# Side-chain swaps in a nanobody against an MmcQ/YjbR family DNA-binding protein

Target sequence: MSAADLPADAGPPADRNALDRVRAICLSLPEAFEQAAWGEPTFRVRKKIFAMHASAGTHHGRGRDGLWCAAPVGVQQMLVRARPDAYFIPPYVGVKGWIGIHIDAVDDAELRGLIIQSYCRIAPRKLQALVED

Starting nanobody, numbered sequentially: QVQLVESGGGLVQAGGSLRLSCAASGSISRLRLMGWYRQAPGKQRELVAAILSFLPPFYADSVKGRFTISRDNAKNTVYLQMNSLKPGDTAVYYCNLVQGDRDSDNIYWGQGTQVTVSS

Folding the sequences together gives this model.
């Protein structure tokens, strides 16, 4: 039985190395790099943040590792309404329409899609063209 | 500058099916939200289904299990397969496209196509 067969609320295996899942996706993107801000990893292209990690042990993590990503107009409300177990309104950037993701509640395909969408909102068009799929 | 061309509406008996299509042309971004809204007489326009690049589709609760949105990225086209139609699904259905960056999203609407479900 693979991890993809387990329910999102099944427990601890989903919490192992959430940051490594995020790093694998974020750092595969053109010119992406990691830089810490306020003690948390952030992921950037051309100096702009396209993803911000929030550790489970922090006030903003709510006991679960989170990732904050930019999103197009309307997407934040849609995702939070549809899957409140996986999505939330993050602090500070939530008023700008960013989406918070409980990393343990989404598989790698969904996580990748959210990260690529954020990257493509932030990155110059030339770099966006290099992103596959 | 984007143009949206809708097709597939019509009159159908309750329990029947229709398939709507929306083709987008012009300056289409890889990152885009496409979807269907509907508006019945006297009601506000409501989201029915939407698909964002790279993410699974979203559905309104009232249509889950009956409607399926899909896309053909090569043609910049989305489809709405509507099964088990009910008289309450009667509305004008509008195609919608949102694209651009965070500070400059552009919103486009189709002209609408009438769906009428008779009892």
């Amino acid at each position: 039985m693979s991890a993809a067969d387990l329910p999102a609320d099944a427990g601890p295996p989903a919490d192992r190395n959430a940051l490594d899942r995020v790093r694998a996706i974020c750092l595969s993107l053109p010119e992406a790099f990691e830089q810490a801000a306020w003690g948390e990893p952030t992921f950037r292209v051309r100096k702009k943040i396209f993803a911000m990690h929030a550790s489970a042990g922090t006030h903003h993590g709510r006991g679960r590792d989170g990732l904050w990503c930019a999103a197009p107009v309307g997407v934040q409300q849609m995702l939070v309404r549809a899957r409140p177990d996986a999505y939330f309104i993050p602090p500070y950037v939530g008023v700008k329409g960013w989406i918070g993701i409980h990393i343990d509640a989404v598989d790698d395909a969904e996580l990748r899609g959210l990260i690529i969408q954020s990257y493509c909102r932030i990155a110059p068009r030339k770099l966006q063209a290099l992103v596959e799929d | 500058q984007v143009q949206l061309v809708e097709s597939g509406g019509g009159l159908v008996q309750a329990g029947g099916s229709l398939r709507l299509s929306c083709a987008a042309s012009g300056s289409i971004s890889r990152l885009r939200l496409m979807g269907w809204y509907r508006q019945a007489p006297g009601k506000q326009r409501e989201l029915v289904a939407a698909i964002l690049s790279f993410l699974p589709p979203f559905y309104a609760d009232s249509v889950k299990g009956r409607f399926t949105i899909s896309r053909d990225n090569a043609k910049n086209t989305v489809y709405l397969q509507m099964n088990s139609l009910k008289p309450g699904d009667t509305a004008v259905y509008y195609c919608n496209l949102v694209q651009g960056d965070r500070d400059s999203d552009n919103i486009y609407w189709g002209q609408g196509t009438q769906v009428t479900v008779s009892s």

All structures and effects on binding are computed predictions, not measurements.

## L33V/F58V/I107V

The binder with L33V/F58V/I107V is a far stronger predicted hit than the starting sequence. V33 rests against target P72, whereas L33 only grazes target V73, V75 and M78. V58 loses the close fit of F58 against target M78 and A82, and V107 makes little contact. Smaller side chains may let the binder seat better, although no swap is isolated. This candidate becomes the parent sequence.

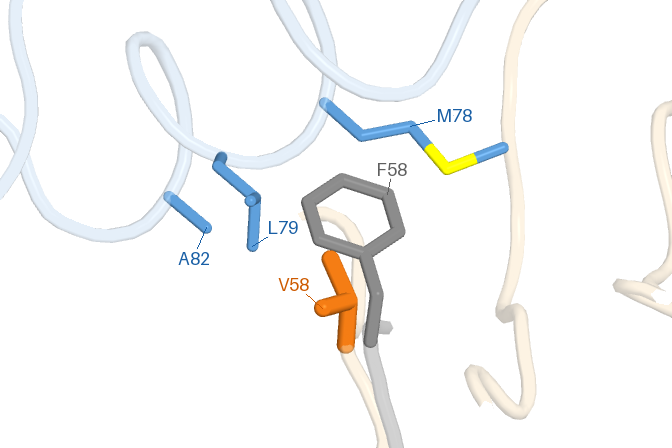
F58V beside target M78, L79 and A82, with the old side chain gray, the new one orange and target residues blue. In every panel, a dashed line is a polar contact in that particular model; the text counts only contacts that most of the models share.

## R102E/D105G

Computationally, the binder carrying R102E/D105G binds very unfavorably compared with the parent sequence, which is kept. No reliable pose emerges. Glycine cannot replace the salt bridge from D105 to target R121 or its packing against target P72 and V73. That loss plausibly outweighs any relief of repulsion between binder R102 and target K48.

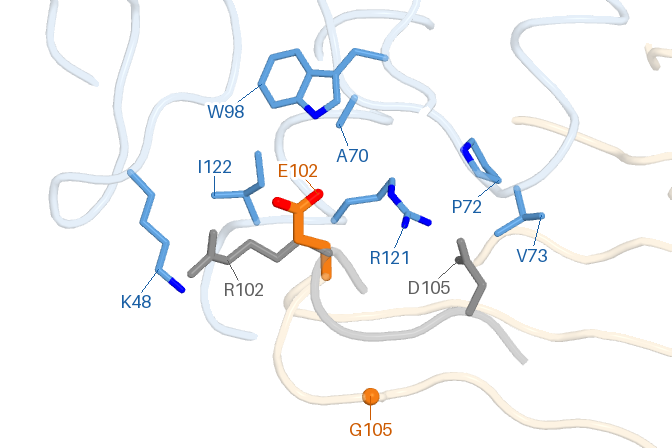
R102E/D105G with target K48, P72, V73, R121 and I122.

## G100Y/D103A

The binder is altered by G100Y/D103A, and its predicted grip tightens. Where glycine only brushes target R121, Y100 lies against target P72, Q117 and R121, probably filling vacant space. A103 makes little contact, while binder D101 gains a salt bridge to target R125. Both swaps are carried forward.

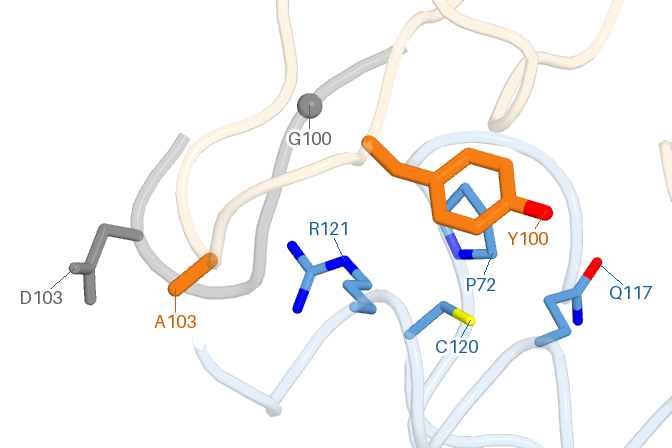
G100Y/D103A with target P72, Q117, C120 and R121.

## F54L/Y100I

With F54L/Y100I, predicted affinity falls below that of the parent sequence. L54 keeps target G113 and I116 but exchanges Q117 for D133, and I100 no longer reaches target R121. Either aliphatic replacement may cover its site less well than the ring does. Neither is kept.

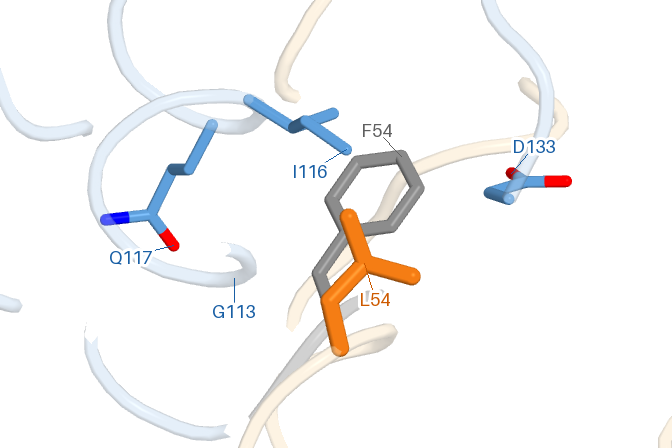
F54L with target G113, I116, Q117 and D133.

## V98R/Y100N

The candidate V98R/Y100N is modelled as a much looser binder than the parent sequence and is set aside. R98 retains the valine's contact with target V73 and adds a hydrogen bond to its backbone. N100 replaces some tyrosine packing with hydrogen bonds to target Q117 and R121. These bonds may not repay the cost of stripping water from an arginine beside a nonpolar patch.

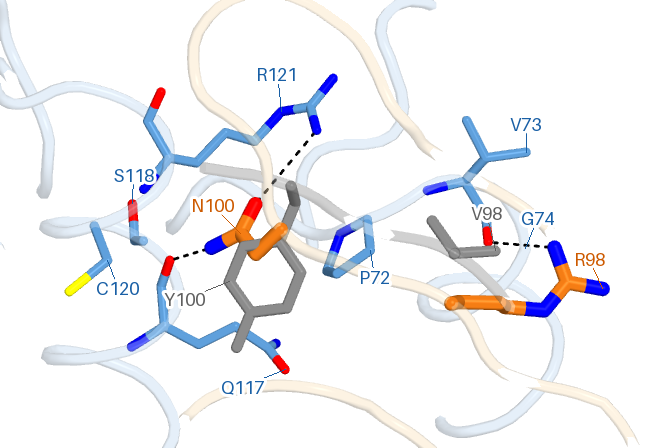
V98R/Y100N with target P72, V73, Q117 and R121.

## L55H/V98F

The expectation is that L55H/V98F greatly weakens binding, so the parent sequence stands. H55 hydrogen-bonds to target Y87 and E110 but loses the leucine's contact with target G113. F98, like valine, meets only target V73, and binder Y100 loses its packing against target R121. Polarity at 55 or bulk at 98 could be responsible.

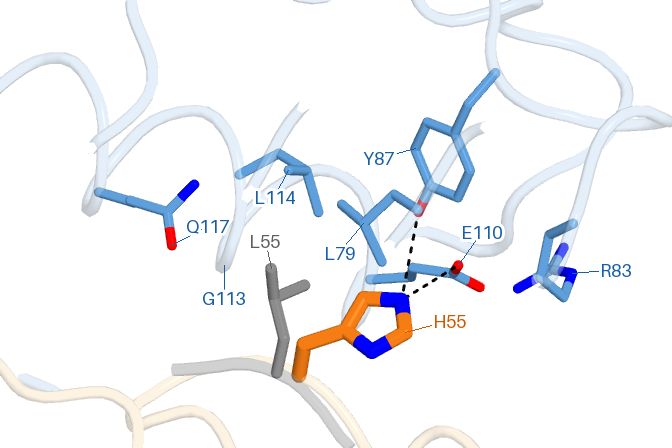
L55H with target Y87, E110, G113 and L114.

## V33L/L52E/D101Y

The binder with V33L/L52E/D101Y is a far weaker predicted hit than the parent sequence and is dropped. It cannot be placed with confidence, so only the old contacts offer clues. L52E puts a charge where leucine meets target V75, D101Y removes the salt bridge to target R125, and V33L enlarges a side chain already touching target P72.

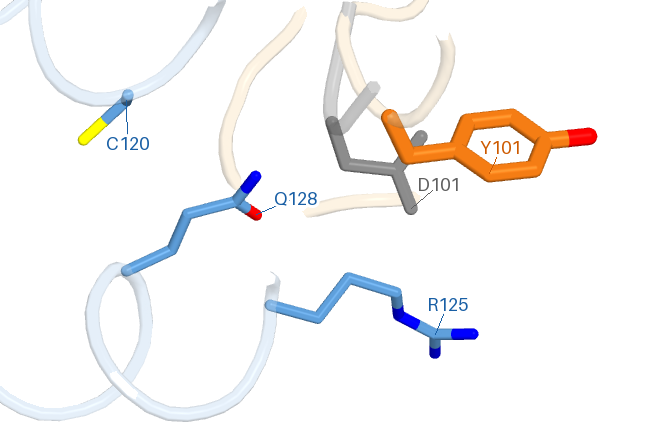
D101Y laid onto the earlier design's pose, with target C120, R125 and Q128.

## V33A/F54L/D105E

Computationally, V33A/F54L/D105E binds far less favorably than the parent sequence, which remains in place. The bound arrangement is uncertain. All three swaps alter existing contacts: V33 with target P72, F54 with target G113, I116 and Q117, and D105 with target V73 and R121. Conservative changes in shape may add up to a poor fit.

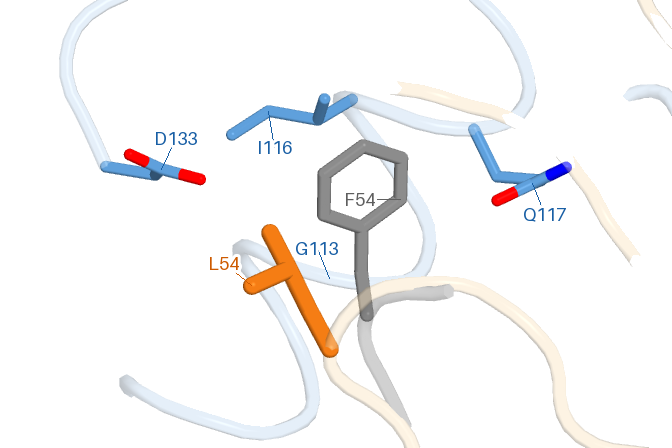
F54L beside target G113, I116, Q117 and D133.

## R30Y/Y59T/V107P

Altered by R30Y/Y59T/V107P, the binder has a much looser predicted grip and is not retained. No dependable pose is found. Losing the hydrogen bonds from R30 to the backbone of target Q128 and V131 is one plausible cause. Binder Y59 and V107 make little or no contact, though proline could distort the CDR3 loop.

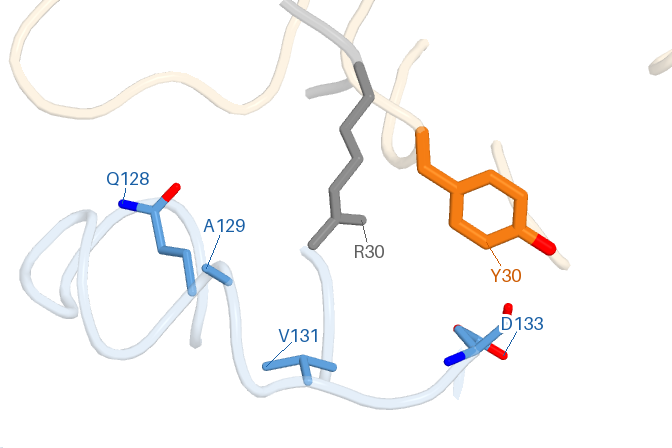
R30Y with target Q128, A129, V131 and D133.

## A50V/F54Y

With A50V/F54Y, predicted affinity drops sharply, and the parent sequence is kept. V50 touches target M78 as alanine does. Y54 gains a hydrogen bond to target D133 but gives up packing against target I116 and Q117. The hydroxyl may draw the ring out of its seat, although crowding at 50 cannot be excluded.

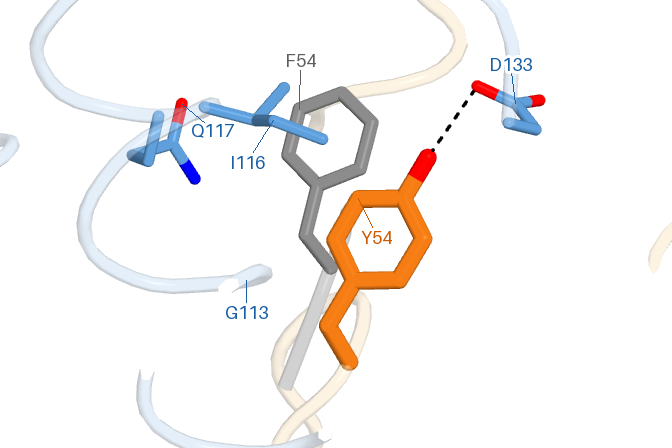
F54Y with target G113, I116, Q117 and D133.

## R32E/Y100S

The candidate R32E/Y100S is modelled as a tighter binder than the parent sequence. S100 keeps contact with target P72 and hydrogen-bonds to target R121. Binder L31 now settles against target P72, Q117 and R121, apparently taking over surface vacated by the tyrosine. Position 32 has no persistent contact before or after, but its charge reversal may suit this arginine-rich part of the target. Both swaps enter the parent sequence.

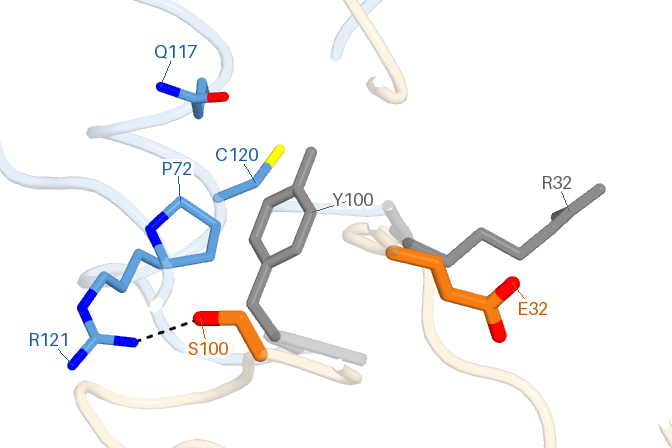
R32E/Y100S with target P72, Q117, C120 and R121.

## S29V/R102D

S29V/R102D is expected to weaken binding greatly and is not adopted. Both new side chains merely skim target R125. D102 removes a like-charge pairing with that arginine, but the backbone hydrogen bond to target R121 disappears. Binder R30 also loses its hydrogen bonds to target Q128 and V131 and its salt bridge to target D133, suggesting a wider disturbance.

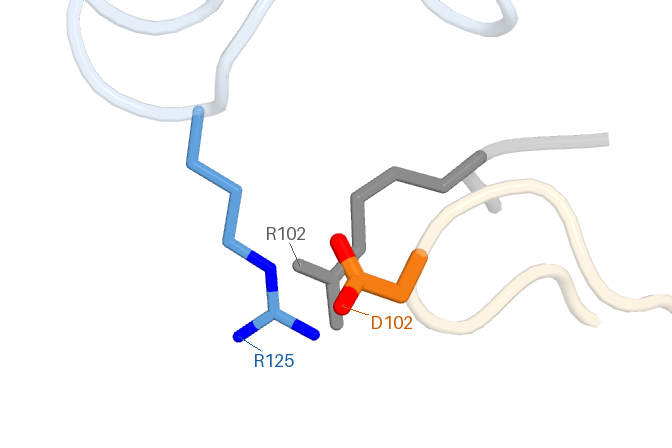
R102D near target R125, with the old binder laid onto the new pose.

## V33I/L55F/D101E

The binder with V33I/L55F/D101E is a far weaker predicted hit than the parent sequence, which stands. I33 loses target M78, and F55 exchanges target G113 for E110. E101 preserves the salt bridge to target R125 but not the hydrogen bond to target Q128. Each side chain grows, so at least one site probably has little spare room.

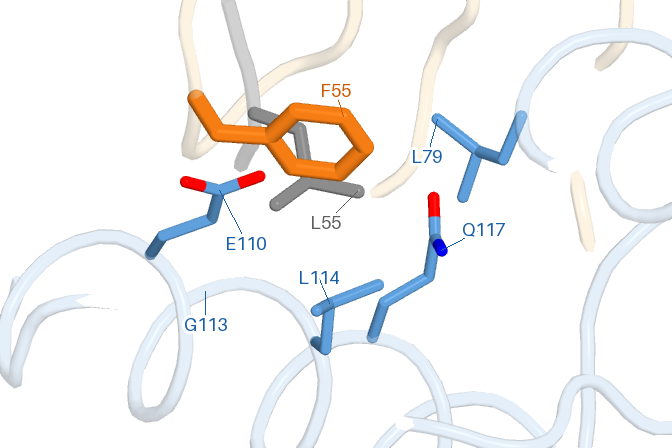
L55F with target L79, E110, G113 and L114.

## F54Y/S104N

Computationally, F54Y/S104N binds very unfavorably compared with the parent sequence and is discarded. F54 spans target G113, I116, Q117, C120 and D133, whereas Y54 keeps only the glycine. N104 loses a marginal contact with target R121, and binder R30 again releases the target's C-terminal end. A second setback involving tyrosine at 54 points to its hydroxyl, without isolating it.

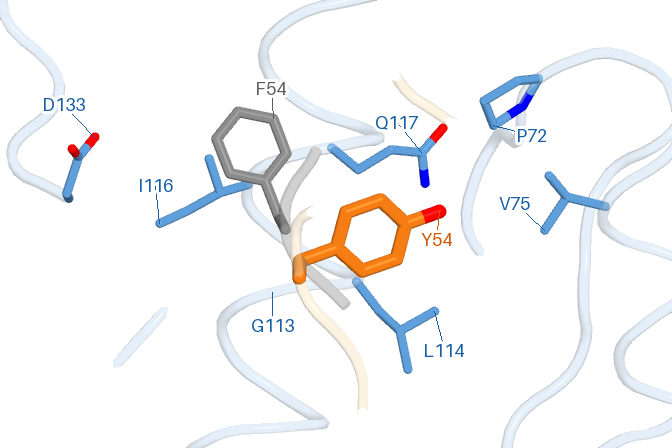
F54Y beside target G113, I116, Q117 and D133.

## L31I/A103G

The binder is altered by L31I/A103G, and its modelled grip loosens. L31 nestles among target P72, Q117, C120 and R121, but I31 makes no lasting contact. G103 loses the alanine's backbone hydrogen bonds to target R121. Branching nearer the backbone at 31 or added flexibility at 103 may be the cause. Neither swap is kept.

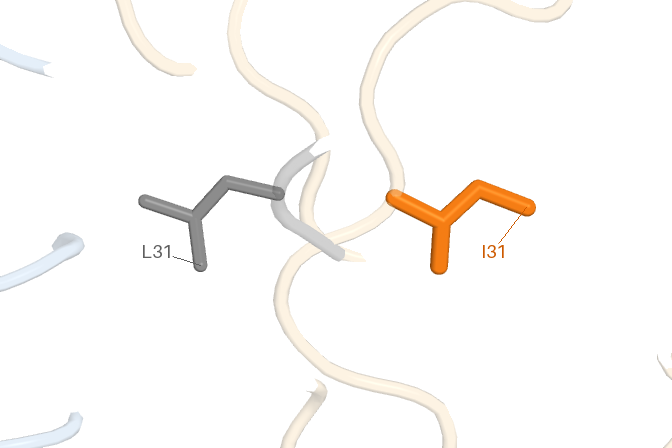
L31I, with the old binder laid onto the new pose and no target residue close enough to draw.

## D101Y/D105E

With D101Y/D105E, predicted affinity is diminished, and the parent sequence is retained. Y101 lies against target R125 and Q128 without the aspartate's salt bridge or hydrogen bond. E105 keeps its bonds to target V73 and R121 but leaves target P72, and binder A103 loses its hydrogen bonds to target R121. Ring packing seems not to compensate for the lost polar links.

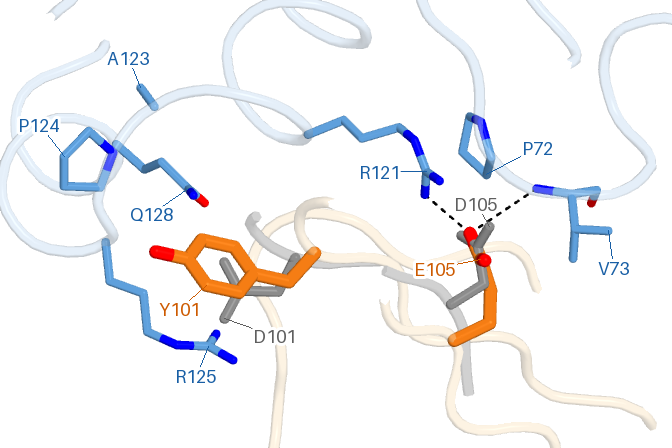
D101Y/D105E with target P72, V73, R121, R125 and Q128.

## L55K/A103G

The candidate L55K/A103G is predicted to be a much looser binder than the parent sequence and is set aside. K55 only skirts target G113 and L114, where leucine fits closely, and G103 lets go of target R121. The binder shifts: its E32 gains a salt bridge to target R121, while its R30 loses its bonds to the target's C-terminal end. A charge on the nonpolar site at 55 is a likely contributor.

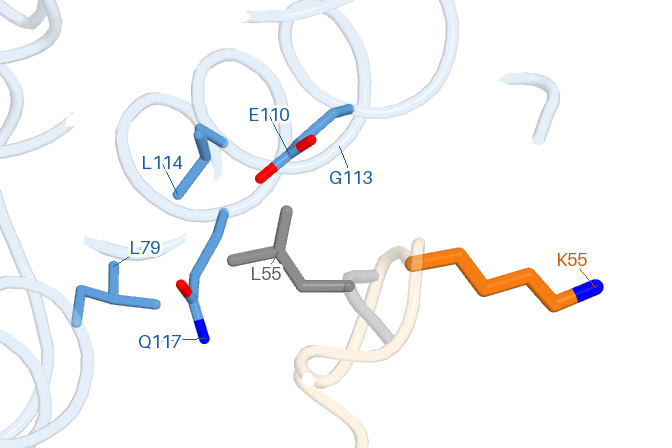
L55K with target L79, E110, G113 and L114.

## What the predictions favor

The best design carries R32E/L33V/F58V/G100S/D103A/I107V and is predicted to bind far better than the start, with a confidently modelled interface.

Final sequence: QVQLVESGGGLVQAGGSLRLSCAASGSISRLEVMGWYRQAPGKQRELVAAILSFLPPVYADSVKGRFTISRDNAKNTVYLQMNSLKPGDTAVYYCNLVQSDRASDNVYWGQGTQVTVSS

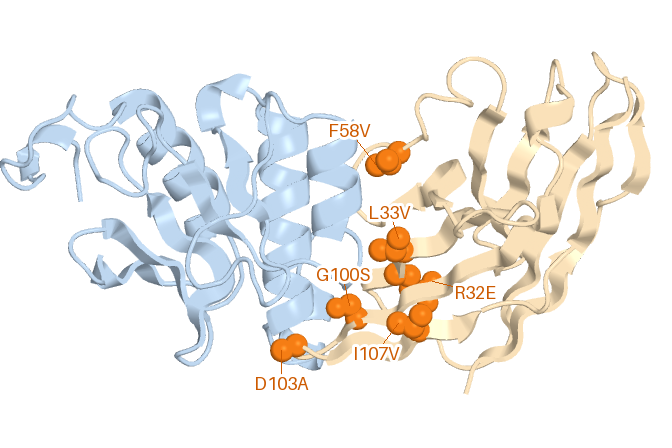
The whole final complex, with the target pale blue, the binder pale orange and side chains that differ from the start as orange spheres.

Because every candidate combines swaps, preferences at single positions are inferences. The predictions favor closely sized nonpolar side chains: binder L31, F54 and L55 along the target helix from G113 to R121, and binder V33, L47, A50 and V98 over target P72, V73 and M78.

They also favor polar anchors around this core: arginine at binder position 30 for the target's C-terminal end, and aspartates at 101 and 105 for target R125 and R121. Target R121 is further held by the small polar S100 and the backbone of R102 and A103 in the binder.

The predictions disfavor candidates with charged or polar groups at binder positions 52, 54 or 55, extra bulk at 33 or 98, an acid at 102, or glycine at 103 or 105. Even conservative swaps can be costly here, and a new hydrogen bond is no assurance of better predicted binding when existing packing is lost.